Engineer: The target is a hemoglobin from Actinomycetota, possibly just one domain of it: MSDPTIYEFIGGGDTLRGLAEAHYRRCTTDPVLRQVFGTEPRPEHAVHLADWLGEVFGGPATYTEKHGGHEALLLHHAGKHITEDQRAAFVRAFAEAADEVGVPGDEHLRARLTSYLEWGTAIAKDVSQATPADISSTDPVPKWGWDEKDSPA

The starting design is a 67-residue minibinder: GPLSPEDKAELERLARRRARYPPTITIFMNEEGNVSIIMMEYNRKGYAVPFTLDIYRSVEEALRALR

How does it sit?

Analyst: Every structure and binding outcome here is computed, not measured. The binder lays three strands against the target. Its F28, S36, I38, L53 and I55 meet a helical stretch around target I123 and D126, while T24 and T26 meet target D139. In its loops, E31 hydrogen-bonds to target H81 and Q129, and A48 pairs backbones with target K143.

Engineer: How would you describe the impact of N30H on binding?

Analyst: Positive, by prediction. On the first strand, asparagine only rests against target Q129. Histidine keeps that contact and hydrogen-bonds to target D126, which may explain the gain, although binder Y21 lets go of the target's tail. N30H enters the baseline.

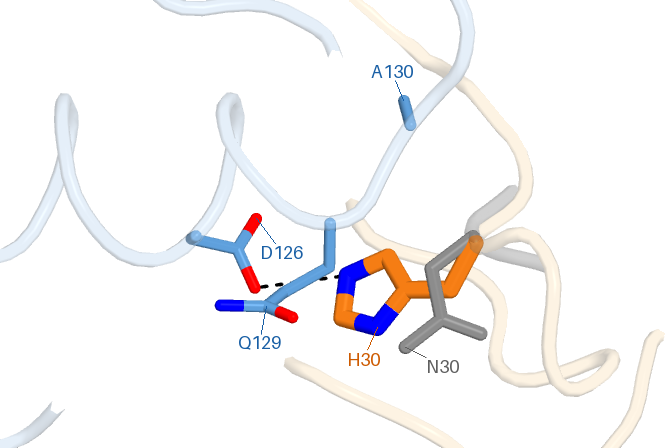
N30H beside target D126, Q129 and A130, with the old side chain gray, the new one orange and target residues blue. Each close-up shows one of several predicted models, with close polar atoms joined by dashes; the discussion ignores those that don't recur across predictions.

Engineer: How does E31A+Y47I compare with the baseline?

Analyst: It falls far short in predicted affinity, with no reliable placement on the target. Alanine cannot make E31's side-chain bond to target H81, and isoleucine lacks the broad ring that Y47 lays along target K143, W144 and G145. Either loop edit could be responsible.

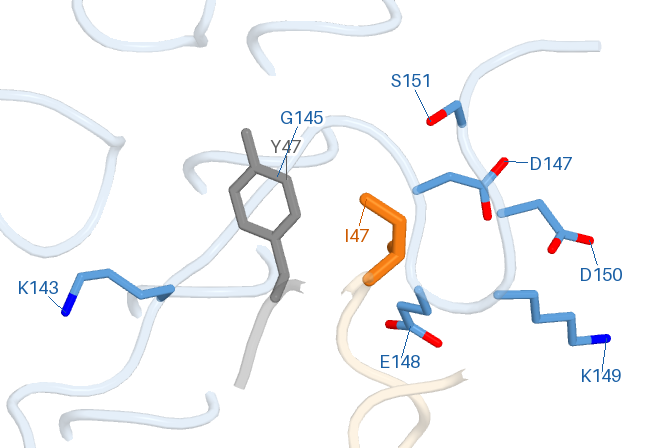
Y47I near target K143, G145 and D147.

Engineer: If the binder carried F28R+M40V, would binding get stronger?

Analyst: No, it is predicted to weaken sharply, leaving no trustworthy pose. F28 covers target D126, V127, A130 and I135, a mostly nonpolar patch that probably suits a charged arginine poorly. On the second strand, valine may also be too short to replace M40 against target P142.

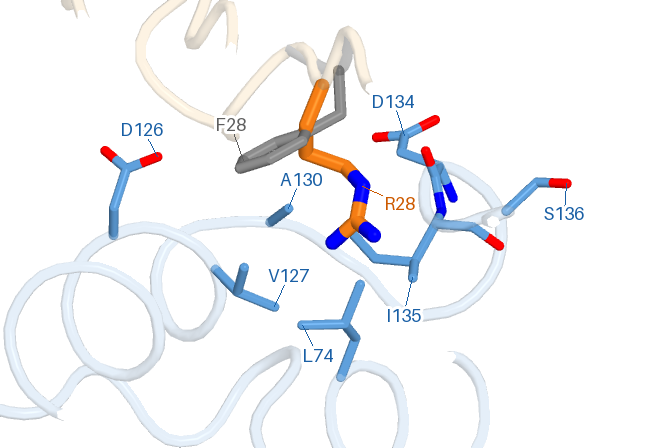
F28R, laid onto the earlier design's pose, near target D126, V127, A130 and I135.

Engineer: In what direction, if any, would N43F+F51M move binding?

Analyst: Steeply downward in the prediction, and the binding position becomes uncertain. Loop residue N43 only grazes target D147 and D150, unpromising neighbors for phenylalanine, and third-strand F51 has no consistent target contact. Such sparse contacts don't explain so large a loss.

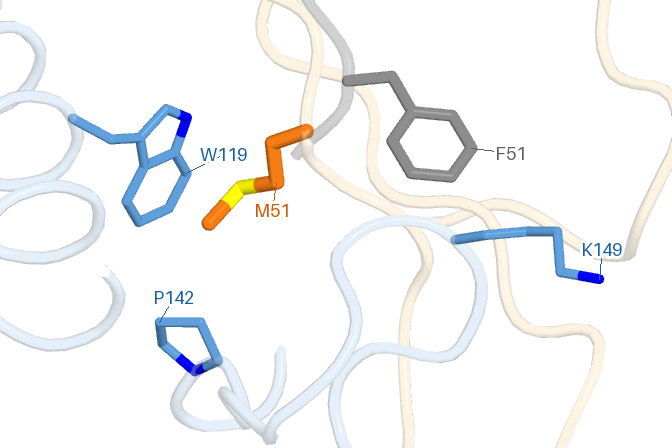
F51M near target W119, P142 and K149.

Engineer: What is the impact of T24R+L53A?

Analyst: Strongly negative, as modelled, with no dependable pose. Arginine might seem a match for target D139, which T24 touches, but it is much bulkier. Meanwhile, alanine removes most of the side chain that L53 sets against target A122, I123 and D126. The two effects can't be separated.

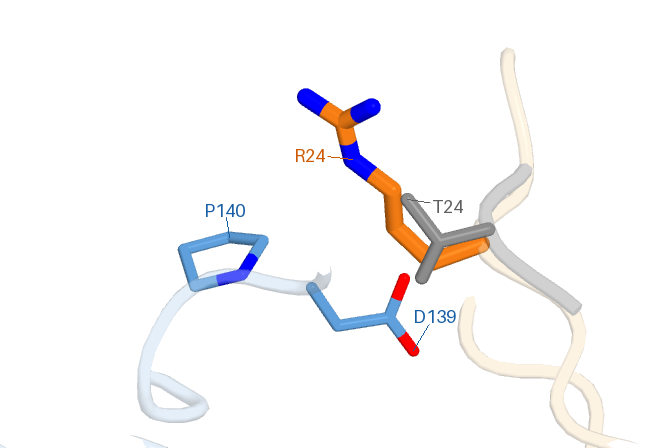
T24R beside target D139 and P140.

Engineer: How does H30N+E31L measure up?

Analyst: Its predicted binding is far below the baseline's, and it finds no convincing pose. H30N gives up the bond to target D126 but merely restores the starting residue. That casts suspicion on E31L, whose nonpolar side chain cannot hydrogen-bond to target H81.

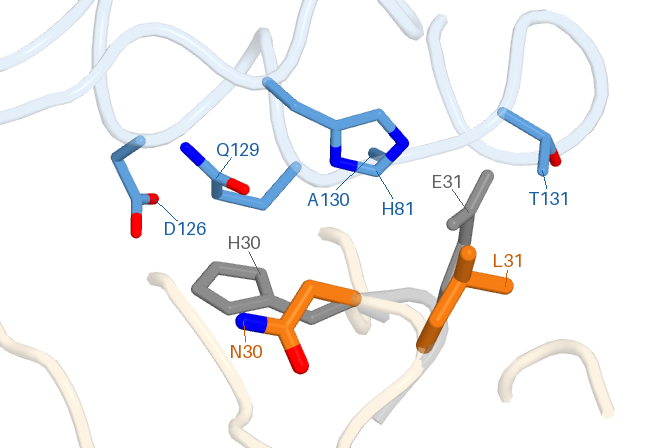
H30N+E31L near target H81, D126, Q129 and T131.

Engineer: Would N43A+A48T strengthen binding?

Analyst: No, it is expected to weaken. Threonine keeps the backbone pairing with target K143 and adds another hydrogen bond to that backbone. However, A43 loses the light touch on target D147 and D150, and binder L53 slips off target A122. An added hydrogen bond doesn't guarantee a better interface.

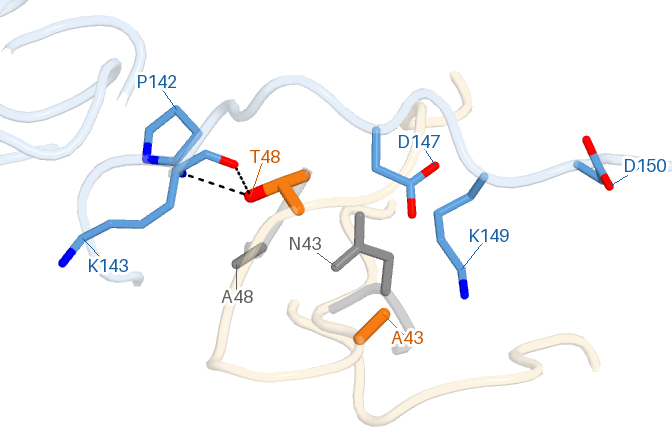
N43A+A48T near target K143, D147 and D150.

Engineer: Which way would H30T+P50G move binding?

Analyst: Upward, and by a large predicted margin. Threonine still touches target Q129 but gives up the bond to target D126, so that bond is dispensable here. Neither proline nor glycine at 50 holds a target contact. Threonine favors strands, and removing proline may free the third strand's backbone, but the contacts don't explain the gain or divide the credit. Both edits join the baseline.

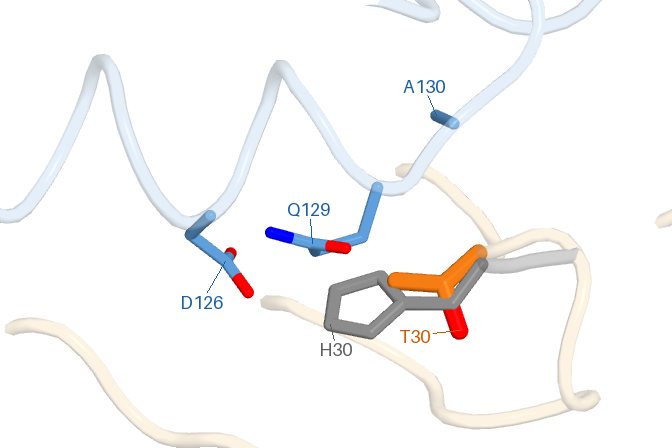
H30T beside target D126, Q129 and A130.

Engineer: How would you describe the effect of Y21H?

Analyst: Negligible, according to the prediction. In this baseline, loop residue Y21 hydrogen-bonds to the backbone of target D150, whereas histidine makes no lasting contact. That link to the tail seems to contribute little. The baseline keeps Y21.

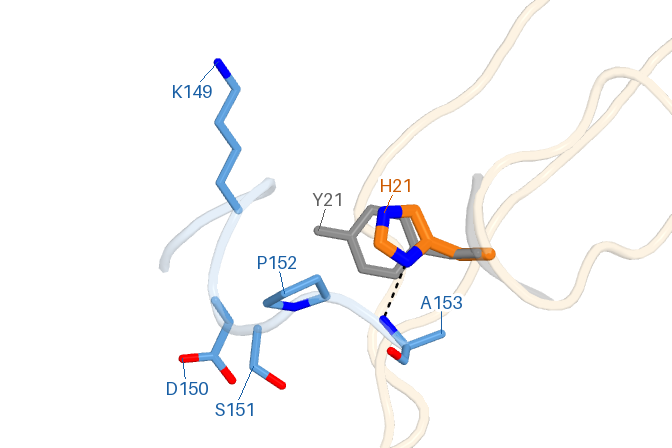
Y21H near target D150, S151 and P152.

Engineer: How does Y21M+T26R compare with the baseline?

Analyst: It falls far short in predicted binding and has no credible pose. Since Y21's bond appears expendable, T26R is the likelier cause, though it isn't isolated. Threonine's short side chain hydrogen-bonds to target D139, and arginine may be too long for that spacing despite its complementary charge.

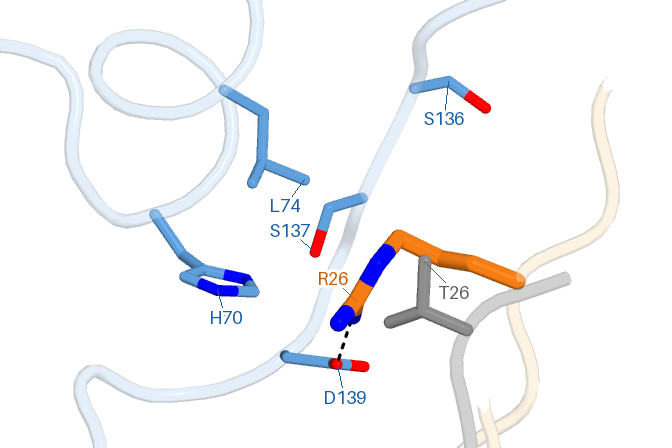
T26R near target H70, S137 and D139.

Engineer: If the binder carried F28H, would it bind more tightly?

Analyst: No, predicted binding would weaken greatly. Histidine gains a hydrogen bond to target D126 and still touches V127 and I135, but loses A130. Binder L53 and I55 also lose contact with target I123 and D126, respectively. This patch appears to need nonpolar coverage more than another polar partner.

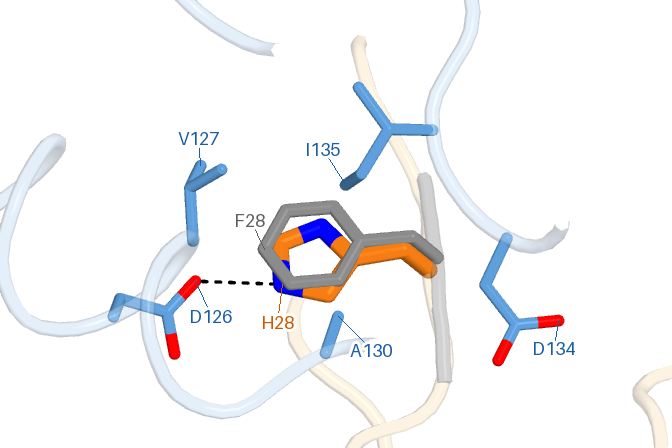
F28H among target D126, V127, A130 and I135.

Engineer: In what direction would I38L move binding?

Analyst: Far downward, as computed. On the second strand, isoleucine rests against target I123, and leucine touches both I123 and W119, so lost contact isn't the explanation. Isoleucine branches close to the backbone, which favors strands, and that shape may matter more than reach.

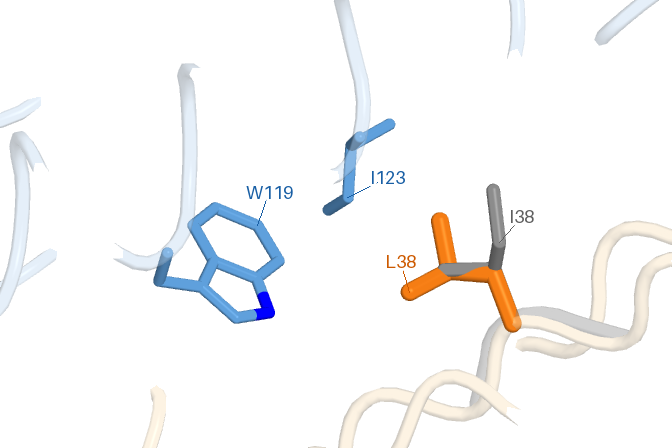
I38L beside target W119 and I123.

Engineer: What is the impact of R20K+Y42W?

Analyst: Negative, by prediction. Neither residue at loop position 20 engages the target consistently. Second-strand Y42 only brushes target P142 and K143, while tryptophan lies against D139, P140 and P142. But the hydrogen bond to target D139 passes from binder T26 to T24, and I38 leaves target I123. The larger ring may displace better contacts.

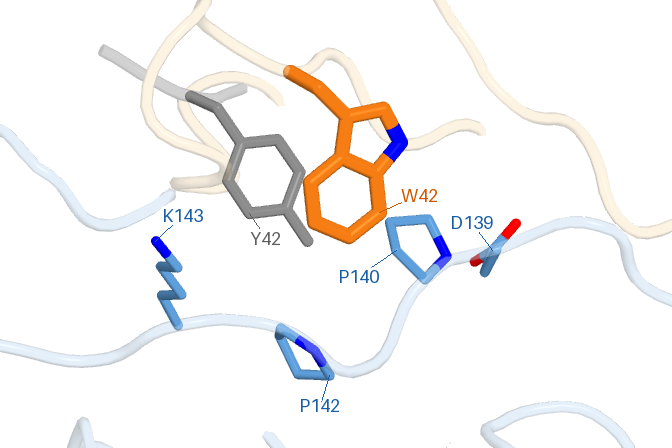
Y42W near target D139, P140, P142 and K143.

Engineer: How does I25A stand against the baseline?

Analyst: Well below it, with a large predicted loss. Both residues only skim target D139. Elsewhere, binder Y42 gains target P140 and N43 loses target D150, hardly enough to explain it. Lying between T24 and T26, I25 probably faces the other way and supports the binder's own fold.

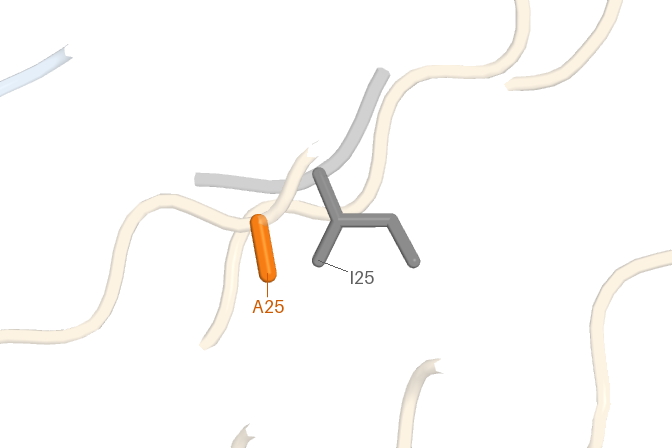
I25A, with no target residue close enough to be drawn.

Engineer: Would Y21H+Y42V make binding stronger?

Analyst: No, the prediction is for weaker binding. Histidine now hydrogen-bonds to target D150, but valine loses tyrosine's light contact with target P142 and K143, and binder L53 leaves target I123. Y21H alone is about neutral, which points toward Y42V.

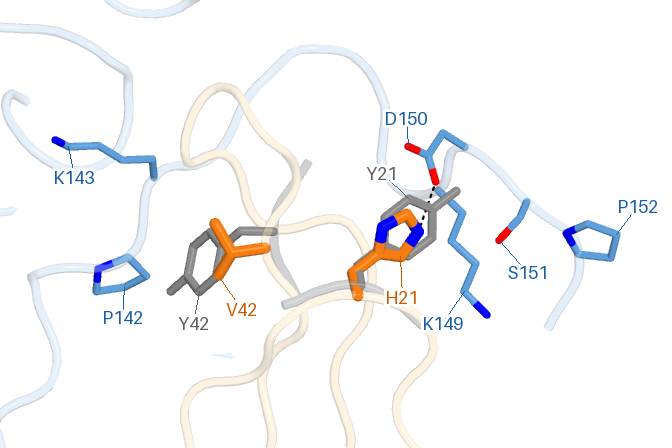
Y21H+Y42V near target P142, K143 and D150.

Engineer: Which way would Y42G+V49K move binding?

Analyst: Downward, as modelled. Glycine loses Y42's target contacts and may loosen the strand. Position 49 still touches target K149, now setting one positive charge beside another. Either could hurt, though every variant replacing Y42 so far fares worse.

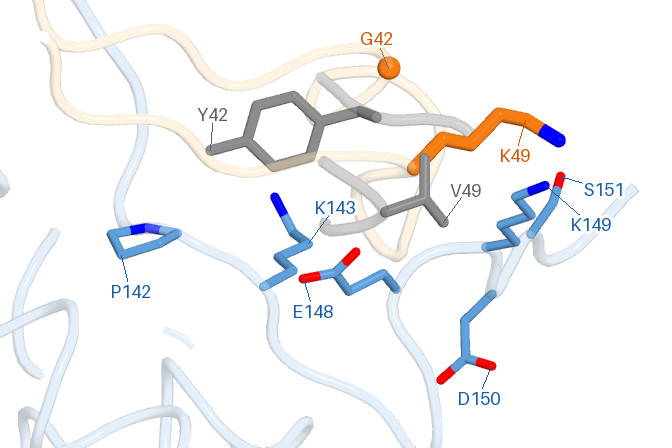
Y42G+V49K near target P142, K143 and K149.

Engineer: How would you describe the impact of A48V+F51Y?

Analyst: Positive, in the prediction. Valine keeps alanine's backbone pairing with target K143 and its contact with W144, and also reaches P142. Tyrosine lies against target W119 and W144, as phenylalanine does in the baseline. Binder I38 and L53 gain target W119, and M40 gains target P142. The pair seems to fill out a nonpolar cluster, and both edits join the baseline.

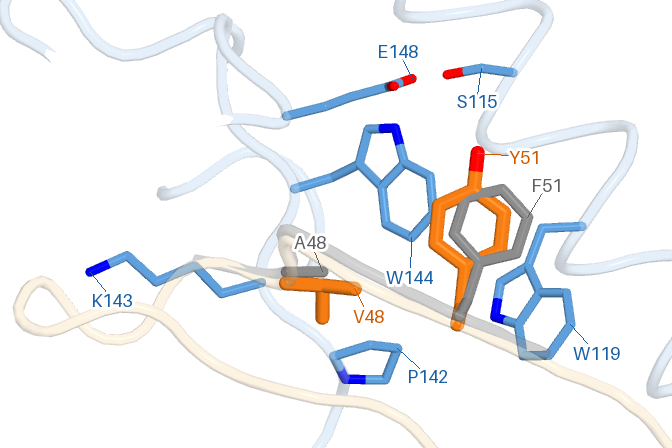
A48V+F51Y near target W119, P142, K143 and W144.

Engineer: How does E31Q+Y51M compare with that baseline?

Analyst: It falls far short in predicted affinity. Glutamine keeps the bonds to target H81 and Q129 and adds one to T131, but loses the negative charge and the contact with A130. Methionine still touches target W119 and W144, yet binder I38 and L53 lose W119. The missing charge, the missing ring or both could account for it.

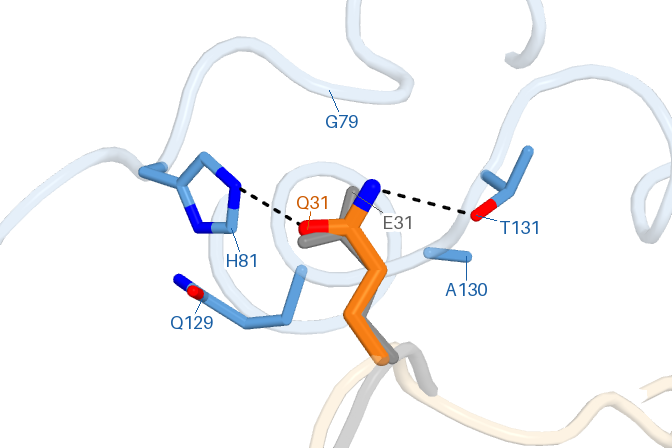
E31Q near target H81, Q129, A130 and T131.

Engineer: If this baseline carried I38L, would binding get stronger?

Analyst: No, it is again predicted to weaken greatly. Here isoleucine touches target W119 and I123, and leucine keeps only I123. Binder L53 also loses target W119, and E31 loses target A130. Leucine does poorly whether or not it reaches W119, which suggests that isoleucine's shape is what counts.

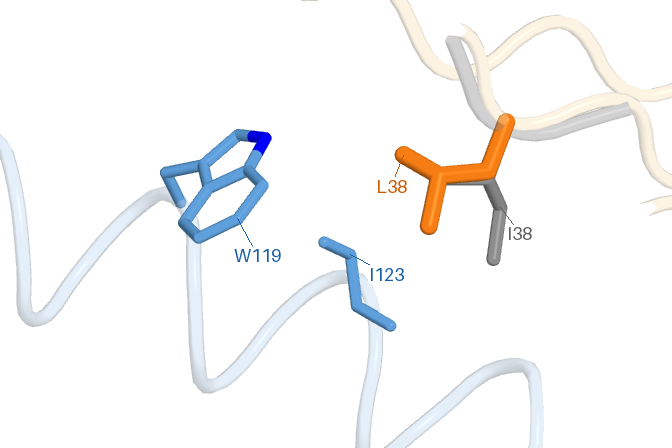
I38L in the updated baseline, beside target W119 and I123.

Engineer: Which design comes out best overall?

Analyst: The one carrying N30T+A48V+P50G+F51Y relative to the start. It is predicted to bind far better than the starting design, with a confidently modelled interface. Its sequence is: GPLSPEDKAELERLARRRARYPPTITIFMTEEGNVSIIMMEYNRKGYVVGYTLDIYRSVEEALRALR

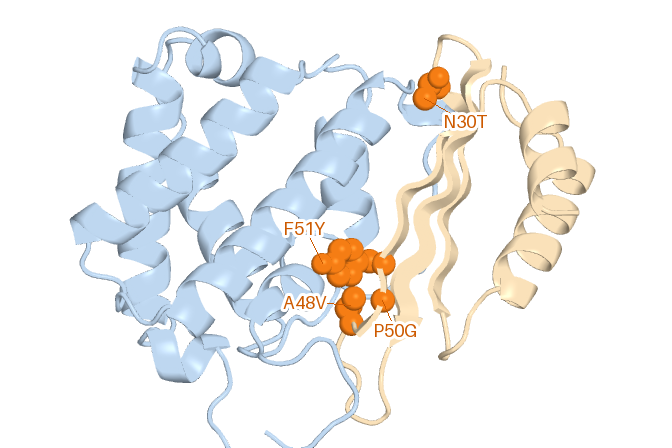
The whole final complex, target pale blue and binder pale orange, with side chains that differ from the start as orange spheres.

Engineer: So what does this target want from a binder?

Analyst: The predictions favor well-fitted nonpolar side chains at the center: phenylalanine at binder position 28 over target V127, A130 and I135, and isoleucine at 38 against target W119 and I123. Around them, M40, V48, Y51 and L53 cover the surface formed by target W119, A122, P142 and W144, with Y47 alongside, though the evidence for these comes from paired edits.

At the edges, they favor keeping glutamate at 31 for target H81, a short hydrogen-bonding residue at 26 for target D139, and the backbone pairings with target Q129 and K143. T30 with G50 is favored as a pair, and I25 and Y42 are worth keeping despite their slight contact.

They disfavor polar replacements for F28, leucine at 38 and alanine at 25. Variants with arginine on the first strand or methionine at 51 also fare badly, though always alongside another edit. An extra hydrogen bond is seldom worth disturbing the nonpolar fit in these predictions.